The starting design was an antibody Fv modelled against a spore coat protein from an unclassified Tissierella, or possibly one domain of that protein. All structures and binding outcomes described here were computed, and none was tested experimentally.

Target sequence: MSDRKTLAPHETIQLRELMSNSILGYKNINASLPMVENPELKSFLTNALNSKKASIEEMHNFVNNIDME

Starting design: VH: QVQLVQSGAEVKETGESLNISCKVSGNSFTNYYISWVRQMPGNGLEWMGRINPSNSFINYRPSFQGHVTISADKSTSTAYLQWRSLKASDTAMYYCAREGELPINILFSVEVIDIWGQGTMVTVSS VL: EIVMTQSPLTLPVTPGAPASISCRSSQSLRLSKSMNLLDWYLQKPGQSPQLLIYLYSHRFSGVPDRFSGSGSGTDFTLKISRVEAEDVGVYYCMQDYSLEDFGQGTRLEIK

Modelled complex:
Amino acid sequence: MSDRKTLAPHETIQLRELMSNSILGYKNINASLPMVENPELKSFLTNALNSKKASIEEMHNFVNNIDME
Amino acid sequence: QVQLVQSGAEVKETGESLNISCKVSGNSFTNYYISWVRQMPGNGLEWMGRINPSNSFINYRPSFQGHVTISADKSTSTAYLQWRSLKASDTAMYYCAREGELPINILFSVEVIDIWGQGTMVTVSS
Amino acid sequence: EIVMTQSPLTLPVTPGAPASISCRSSQSLRLSKSMNLLDWYLQKPGQSPQLLIYLYSHRFSGVPDRFSGSGSGTDFTLKISRVEAEDVGVYYCMQDYSLEDFGQGTRLEIK
């Protein structure tokens, strides 16, 4: 990667969509989790929530470290 | 401009059914949740539940589960709040509200309840 | 369900004076370092609620800059630097982390 401080226009759009979908996905899973009765599914969704929260944090950190044109 | 226009005030008796509506106008529908909020006389706001009109997925506050029905008609951009049998304790102002996409920074956005209907007053007498 | 507790419940303020409203949640609303899923609404007398602040600190379009929000995790504050007559109404915080829950409201009054 020759310049890590900028994004191409299509990369900006893709990151915006990924972040929006991640936030919405987190909120939707978190809203449904108390109603889940199957313990294996509940464990899977809990792990998915933790992974999404970490990804959201990483995307924020990434944006804080790049210059937007 | 996006507007949420609710059906008019209702005066009903205990045991009657009721269906109130919330029509969204002014933009195309894209995966926006519509929430219903109750405000009993002299009291604060109480979230009742929400619906995603694109796929009809619904969340209810547990205390309202089974007491009201939330639905939507995607073809008319209208959400509904429905009672099978009204109680005197259902007397309240009812608002619909929708989520919109609002910016977090120059790149990211989030969905937030940003636009509210004018309210529908429901009065239930015994 | 997340319990949202506001204080004070009634806030009389002299015109031009600052005002501060506290909102506390029974669990963390933090999604990331700079993102807490808490919003502030104002309901003016006889009107529908209107959005003031979203994600704890972002002013909604058209909201005057005398309104500001701050906080983190479970403890949030709405501040009005100089209260005007048009600011009268009931202020609600709302969590958006796990469905939605409103605080009980803070009624701001001009004394």

Heavy- and light-chain residues carry the prefixes H: and L:, target residues have no prefix, and numbering is sequential along each chain.

The Fv lay across a mostly helical surface. In CDR-H3, H:L107 and H:F108 covered a largely nonpolar patch formed by T12, L15, R16, M19, M59, H60 and V63. CDR-L1 bridged the helices bearing I23 and Y26 on one side and I56, E57 and H60 on the other. CDR-L3 met Y26, N30 and A31, with a salt bridge from L:D96 to K27. This design was the first reference, and each variant was compared with the best design up to that point.

## Variant 1

H:L107F, L:L37Y and L:L99A together gave a predicted loss. The three leucines had rested against the nonpolar patch, K27 and A31, respectively. The variant could not be placed reliably on the target, so its contacts offered no explanation.

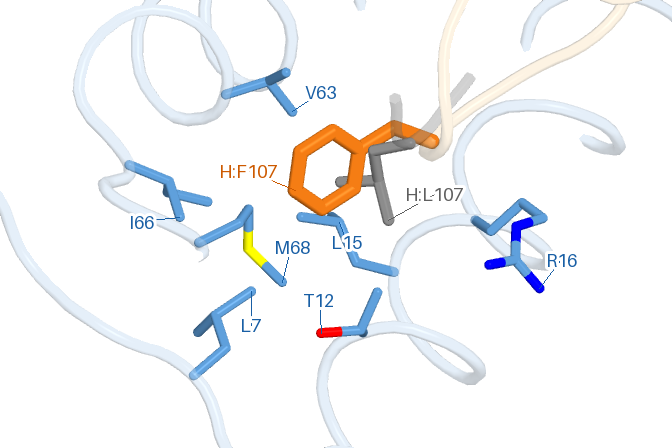
H:L107F near T12, L15, R16 and V63, with the old side chain in gray, the new one in orange and target residues in blue. Dashes in these pictures mark polar contacts in a single prediction; a bond that most other predictions lack is treated as absent in the text.

## Variant 2

The variant with H:I106F and H:L107I, both in CDR-H3, was superior by the score and became the reference. H:I107 kept the contacts with T12, R16 and V63 and the backbone hydrogen bond to R16, while exchanging L15 for M68. Position 106 left M68 and only grazed R16. The branched isoleucine may have suited the edge of the patch, but neither substitution was tested alone.

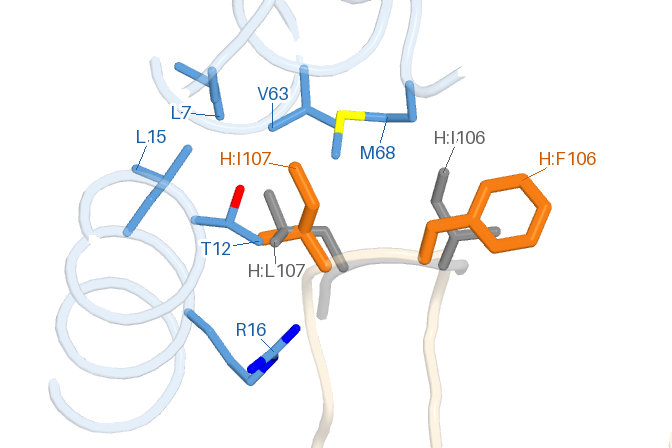
H:L107I and H:I106F with T12, L15, R16, V63 and M68.

## Variant 3

H:I107L with H:F108L was predicted to bind more weakly. H:L107 regained L15 but lost R16 and M68. H:F108 had spanned L15, R16, M19, M59, H60 and V63, whereas leucine reached only M19. The smaller side chain probably left the patch underfilled.

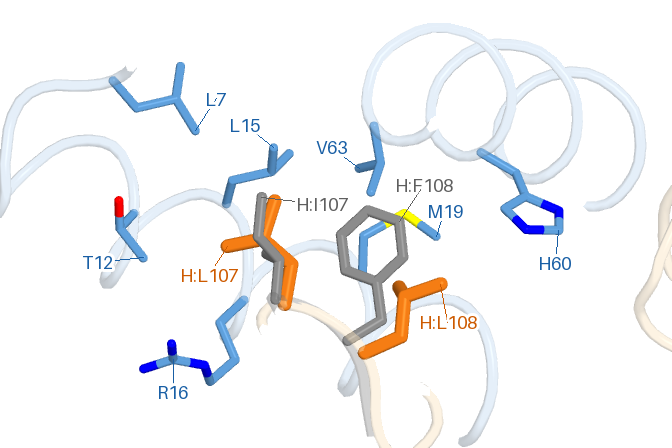
H:I107L and H:F108L with T12, L15, R16, M19, H60 and V63.

## Variant 4

H:S109R in CDR-H3 and L:S98N in CDR-L3 produced a predicted gain, and both were carried forward. The serines had made only marginal contact, H:S109 with S20 and I23, and L:S98 with N30. H:R109 now lay against R16, and L:N98 took over packing against N30 from L:Y97. The added contact may have outweighed repulsion between the two arginines, whose flat guanidinium groups can stack despite their like charge.

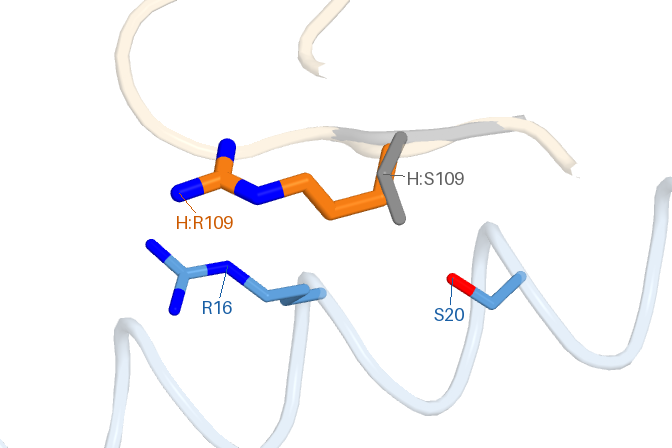
H:S109R beside R16 and S20.

## Variant 5

The calculation disfavored L:L31F with L:Y97F. In CDR-L1, L:F31 retained Y26 and I56 but traded I23 for the charged K53. Without its hydroxyl, L:F97 could not form the side-chain hydrogen bond to Y26, and it also lost the backbone bond to N30. CDR-H3 lost contacts with L15 and R16 as other heavy-chain residues gained some at N28 and M35, suggesting that the whole Fv had shifted.

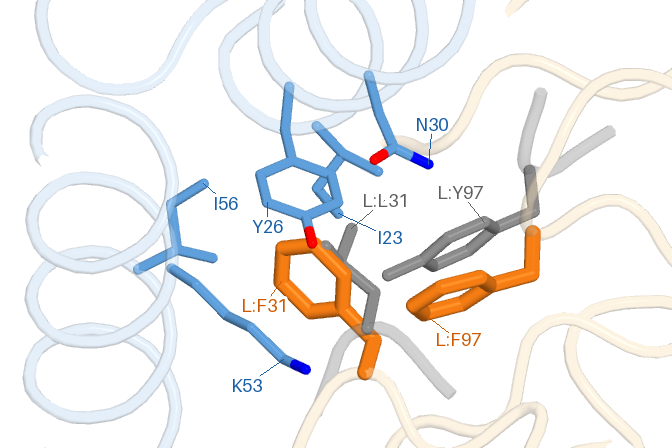
L:L31F and L:Y97F with I23, Y26, N30, K53 and I56.

## Variant 6

H:F106S with H:F108L caused a large predicted loss. In the current reference, H:F106 touched V63 and made a backbone hydrogen bond to R16. Serine kept that bond and added one to D67, but gave up V63, while H:L108 lost L15 and M59. The new polar contact apparently did not compensate for removing two aromatic rings from a nonpolar surface.

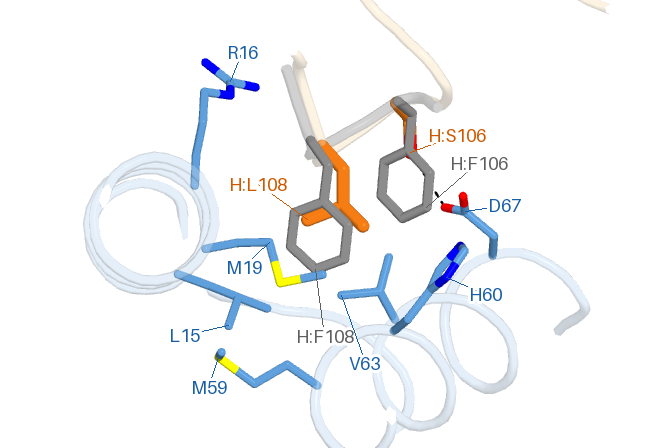
H:F108L and H:F106S with L15, R16, M19, M59, V63 and D67.

## Variant 7

H:I107G with H:E111G left predicted binding about unchanged, and the reference was retained. H:G107 lost the hold on T12, R16 and V63, while H:G111 preserved the hydrogen bond to K27, which needed only the backbone. H:F108 lost M59 and H60, but H:F106 reached N64, and H:R109 and L:S32 formed hydrogen bonds to S20 and H60, respectively. These rearrangements may have offset the missing isoleucine.

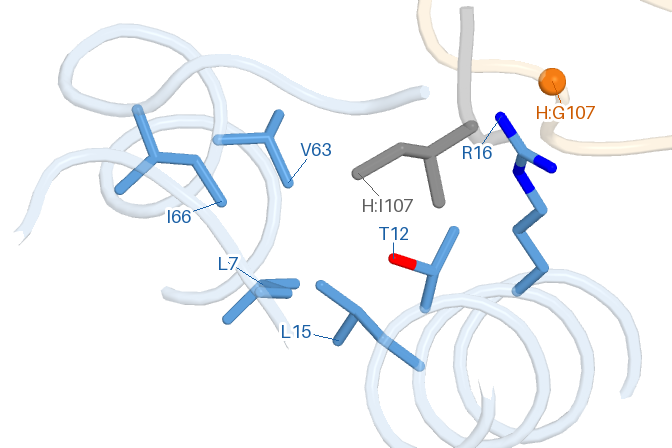
H:I107G with T12, L15, R16 and V63.

## Variant 8

The combination of H:Y33K and L:S32N was far inferior by the score. H:Y33 in CDR-H1 had hydrogen-bonded to N28, and L:S32 in CDR-L1 had sat against E57. No dependable binding geometry emerged for the variant, leaving the cause unresolved.

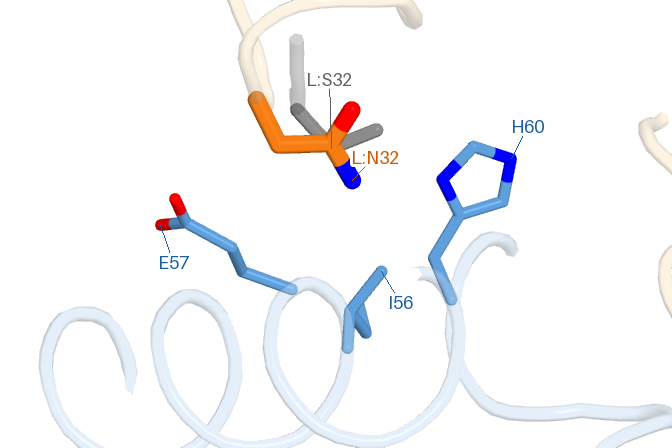
L:S32N near I56, E57 and H60.

## Variant 9

H:Y33L, H:R109P and L:K33D were together predicted to weaken binding greatly. The original residues had engaged N28, R16 and E57, respectively, and the variant's position on the target was too uncertain to interpret. In chemical terms, leucine lacked the hydrogen-bonding hydroxyl, proline could constrain CDR-H3, and aspartate could repel E57.

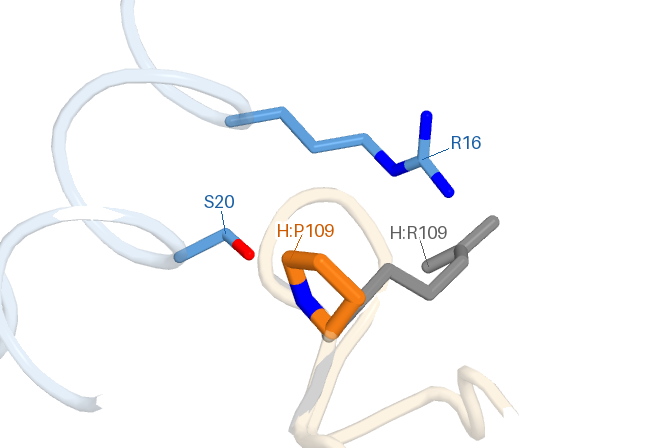
H:R109P near R16 and S20.

## Variant 10

H:I107G, L:M35I and L:Y97D were expected to hurt as a set. Glycine again gave up the contacts of H:I107. In CDR-L1, L:M35 had bridged I23 and H60, but the shorter isoleucine reached only H60. L:D97 kept the tyrosine's interactions and added a side-chain hydrogen bond to N30. Because H:I107G had been tolerated in variant 7, the light-chain changes were plausible causes, although the accompanying substitutions differed.

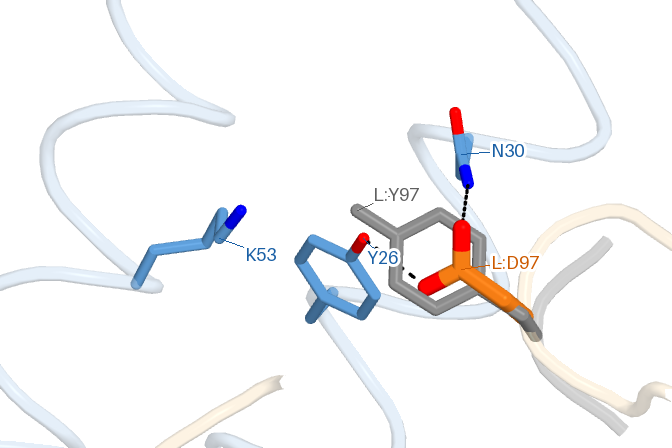
L:Y97D with Y26, N30 and K53.

## Variant 11

H:F106I with L:L99F was inferior by the score. Position 106 returned to M68, losing V63 and the backbone bond to R16. In CDR-L3, the larger L:F99 still contacted only A31, and nearby L:Y97 lost its backbone bond to N30 while gaining packing there. The lost hydrogen bonds may have mattered more than the added bulk.

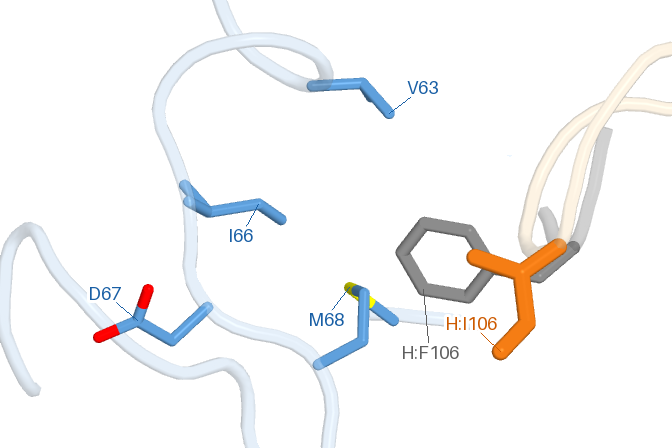
H:F106I with V63, I66, D67 and M68.

## Variant 12

The calculation favored L:R30K, L:Y97S and L:N98S, and this variant became the reference. L:K30 in CDR-L1 lost the arginine's backbone bond to K53. L:S97 gave up Y26 but hydrogen-bonded to N30 through both side chain and backbone, and the restored L:S98 bonded to the N30 backbone. L:L37 gained contact with Y26, as did H:V110 with I23. The small hydroxyl side chains may have let CDR-L3 settle more closely around N30, although the individual contributions were not separated.

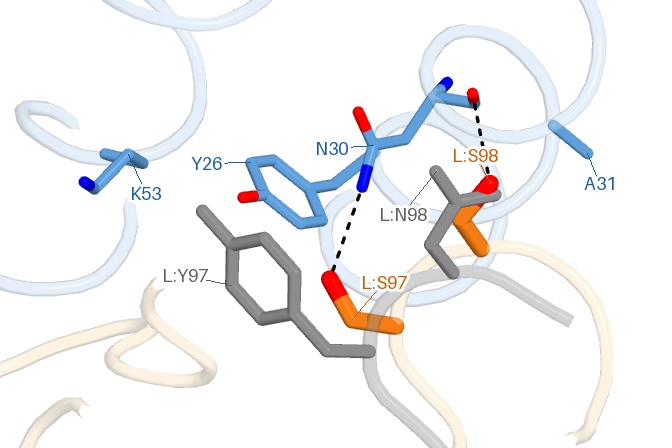
L:Y97S and L:N98S with Y26, N30, A31 and K53.

## Variant 13

A large predicted loss followed H:F108I, H:R109H and L:S97A. H:I108 no longer reached L15 or M59, and L:A97 kept only the backbone bond to N30. H:H109 still lay against R16 without the like-charge pairing. Any relief from repulsion was apparently too small to offset poorer filling of the patch and the missing hydroxyl.

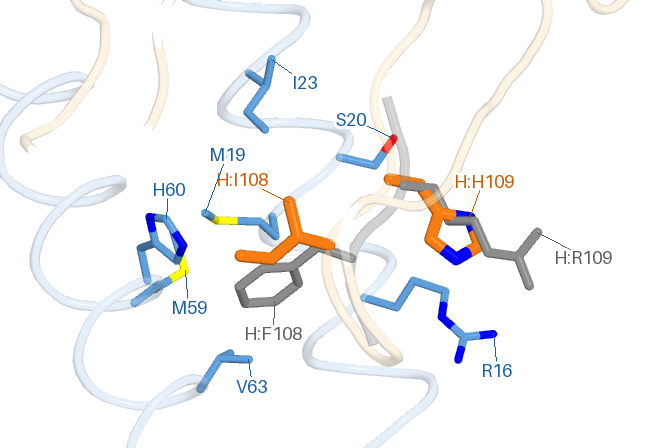
H:F108I and H:R109H with R16, M19, M59, H60 and V63.

## Variant 14

With H:I107A and H:F108L, the Fv was predicted to bind more weakly. H:A107 retained V63 and the backbone bond to R16 but lost its packing against T12 and R16. H:L108 kept most of the ring's partners but not M59, and L:M35 lost I23. Reduced nonpolar coverage was a likely explanation.

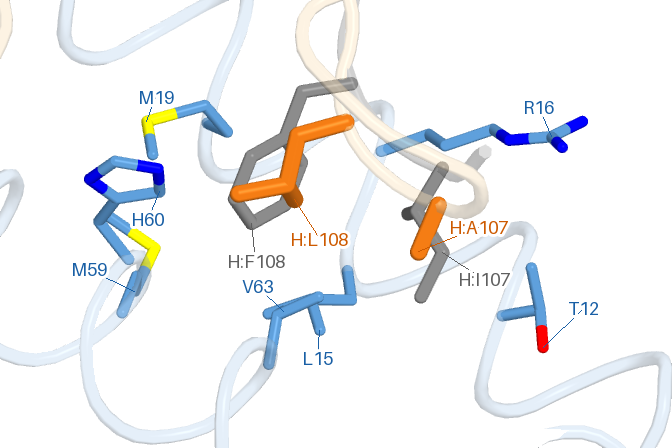
H:F108L and H:I107A with T12, L15, R16, M19, M59 and V63.

## Variant 15

H:F108L with L:S97Y was strongly disfavored by the calculation. H:L108 held only M19 and H60, losing L15, M59 and V63. L:Y97 recovered its interactions with Y26 at the expense of the side-chain bond to N30, and the contacts of L:L37 with Y26 and H:V110 with I23 disappeared. The variant thus appeared both to underfill the patch and to undo the closer fit of variant 12.

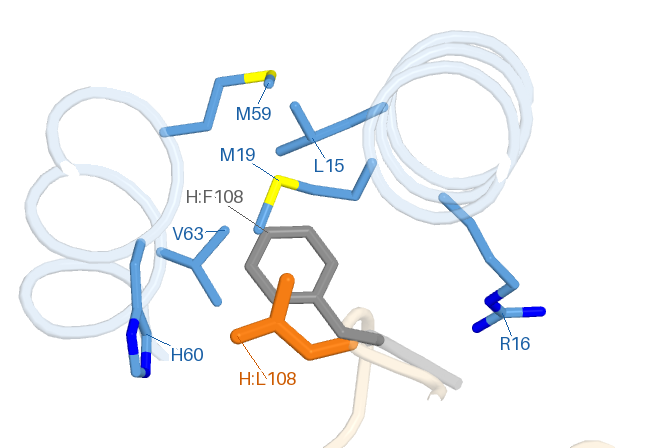
H:F108L with L15, R16, M19, M59, H60 and V63.

## Variant 16

H:F108W, L:D96E and L:S98A resulted in a predicted loss. Tryptophan kept all the phenylalanine's partners, added R16 and hydrogen-bonded to the L15 backbone, and L:E96 preserved the salt bridge to K27. However, L:A98 lost the hydrogen bond to N30, H:R109 lost its packing against R16, and H:V110 left I23. The larger ring may have displaced its neighbors, but the missing serine hydroxyl could also have been responsible.

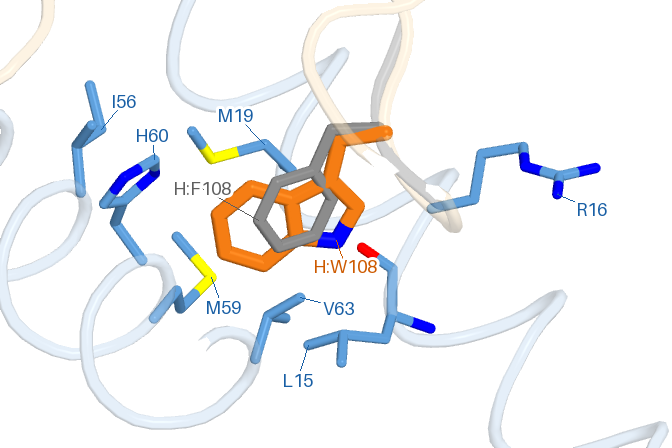
H:F108W with L15, R16, M19, M59, H60 and V63.

## Variant 17

L:S32G with L:D96G was expected to hurt binding substantially. L:S32 had only skimmed I56, E57 and H60, and glycine was similarly peripheral. L:G96 eliminated the salt bridge to K27, and L:M35 lost I23. The missing charge pair was the clearest candidate, though the glycines could also have loosened both loops.

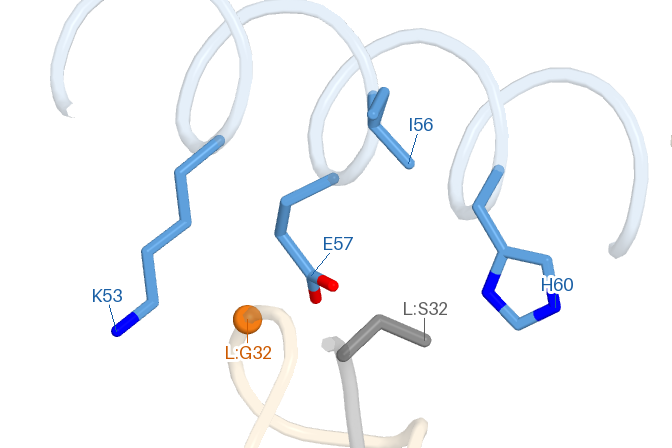
L:S32G near K53, I56, E57 and H60.

## Final design and target preferences

Variant 12 was the best design overall. It was far superior to the start by the score, with moderate confidence in its modelled interface. Its net substitutions were H:I106F, H:L107I, H:S109R, L:R30K and L:Y97S.

Final design: VH: QVQLVQSGAEVKETGESLNISCKVSGNSFTNYYISWVRQMPGNGLEWMGRINPSNSFINYRPSFQGHVTISADKSTSTAYLQWRSLKASDTAMYYCAREGELPINFIFRVEVIDIWGQGTMVTVSS VL: EIVMTQSPLTLPVTPGAPASISCRSSQSLKLSKSMNLLDWYLQKPGQSPQLLIYLYSHRFSGVPDRFSGSGSGTDFTLKISRVEAEDVGVYYCMQDSSLEDFGQGTRLEIK

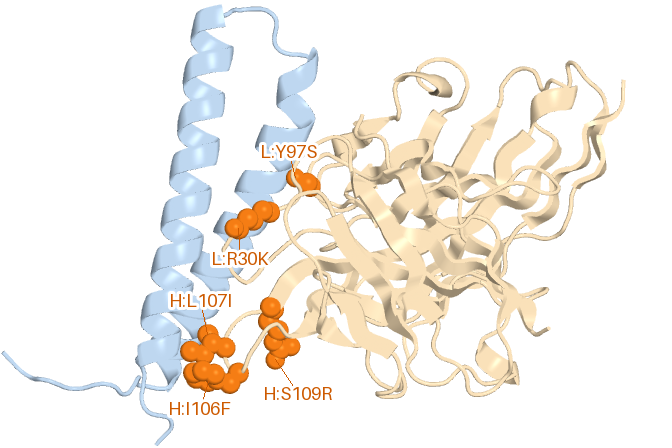
The final complex, with the target in pale blue, the binder in pale orange and side chains that differ from the start as orange spheres.

Every variant combined substitutions, so preferences at single positions remained inferences. The predictions most consistently favored phenylalanine at H:108, covering L15, M19, M59, H60 and V63. Every variant with leucine, isoleucine or tryptophan there was disfavored. Beside it, they favored H:F106 and H:I107, although the former's contacts varied between models and the latter was replaceable by glycine in one context. H:R109 was accommodated against R16 despite its charge, and H:111 engaged K27 through its backbone.

In the light chain, the predictions favored aliphatic side chains at L:31, L:35 and L:37 over I23, Y26, K27, I56 and H60, together with L:K33 beside E57 and L:L99 against A31. They also favored an aspartate at L:96 paired with K27, and serines at L:97 and L:98 hydrogen-bonded to N30. The changes to avoid, by the same predictions, were shrinking H:F108, removing the charge that met K27, stripping the hydroxyls around N30, and putting aromatic rings in place of the light-chain leucines at the interface.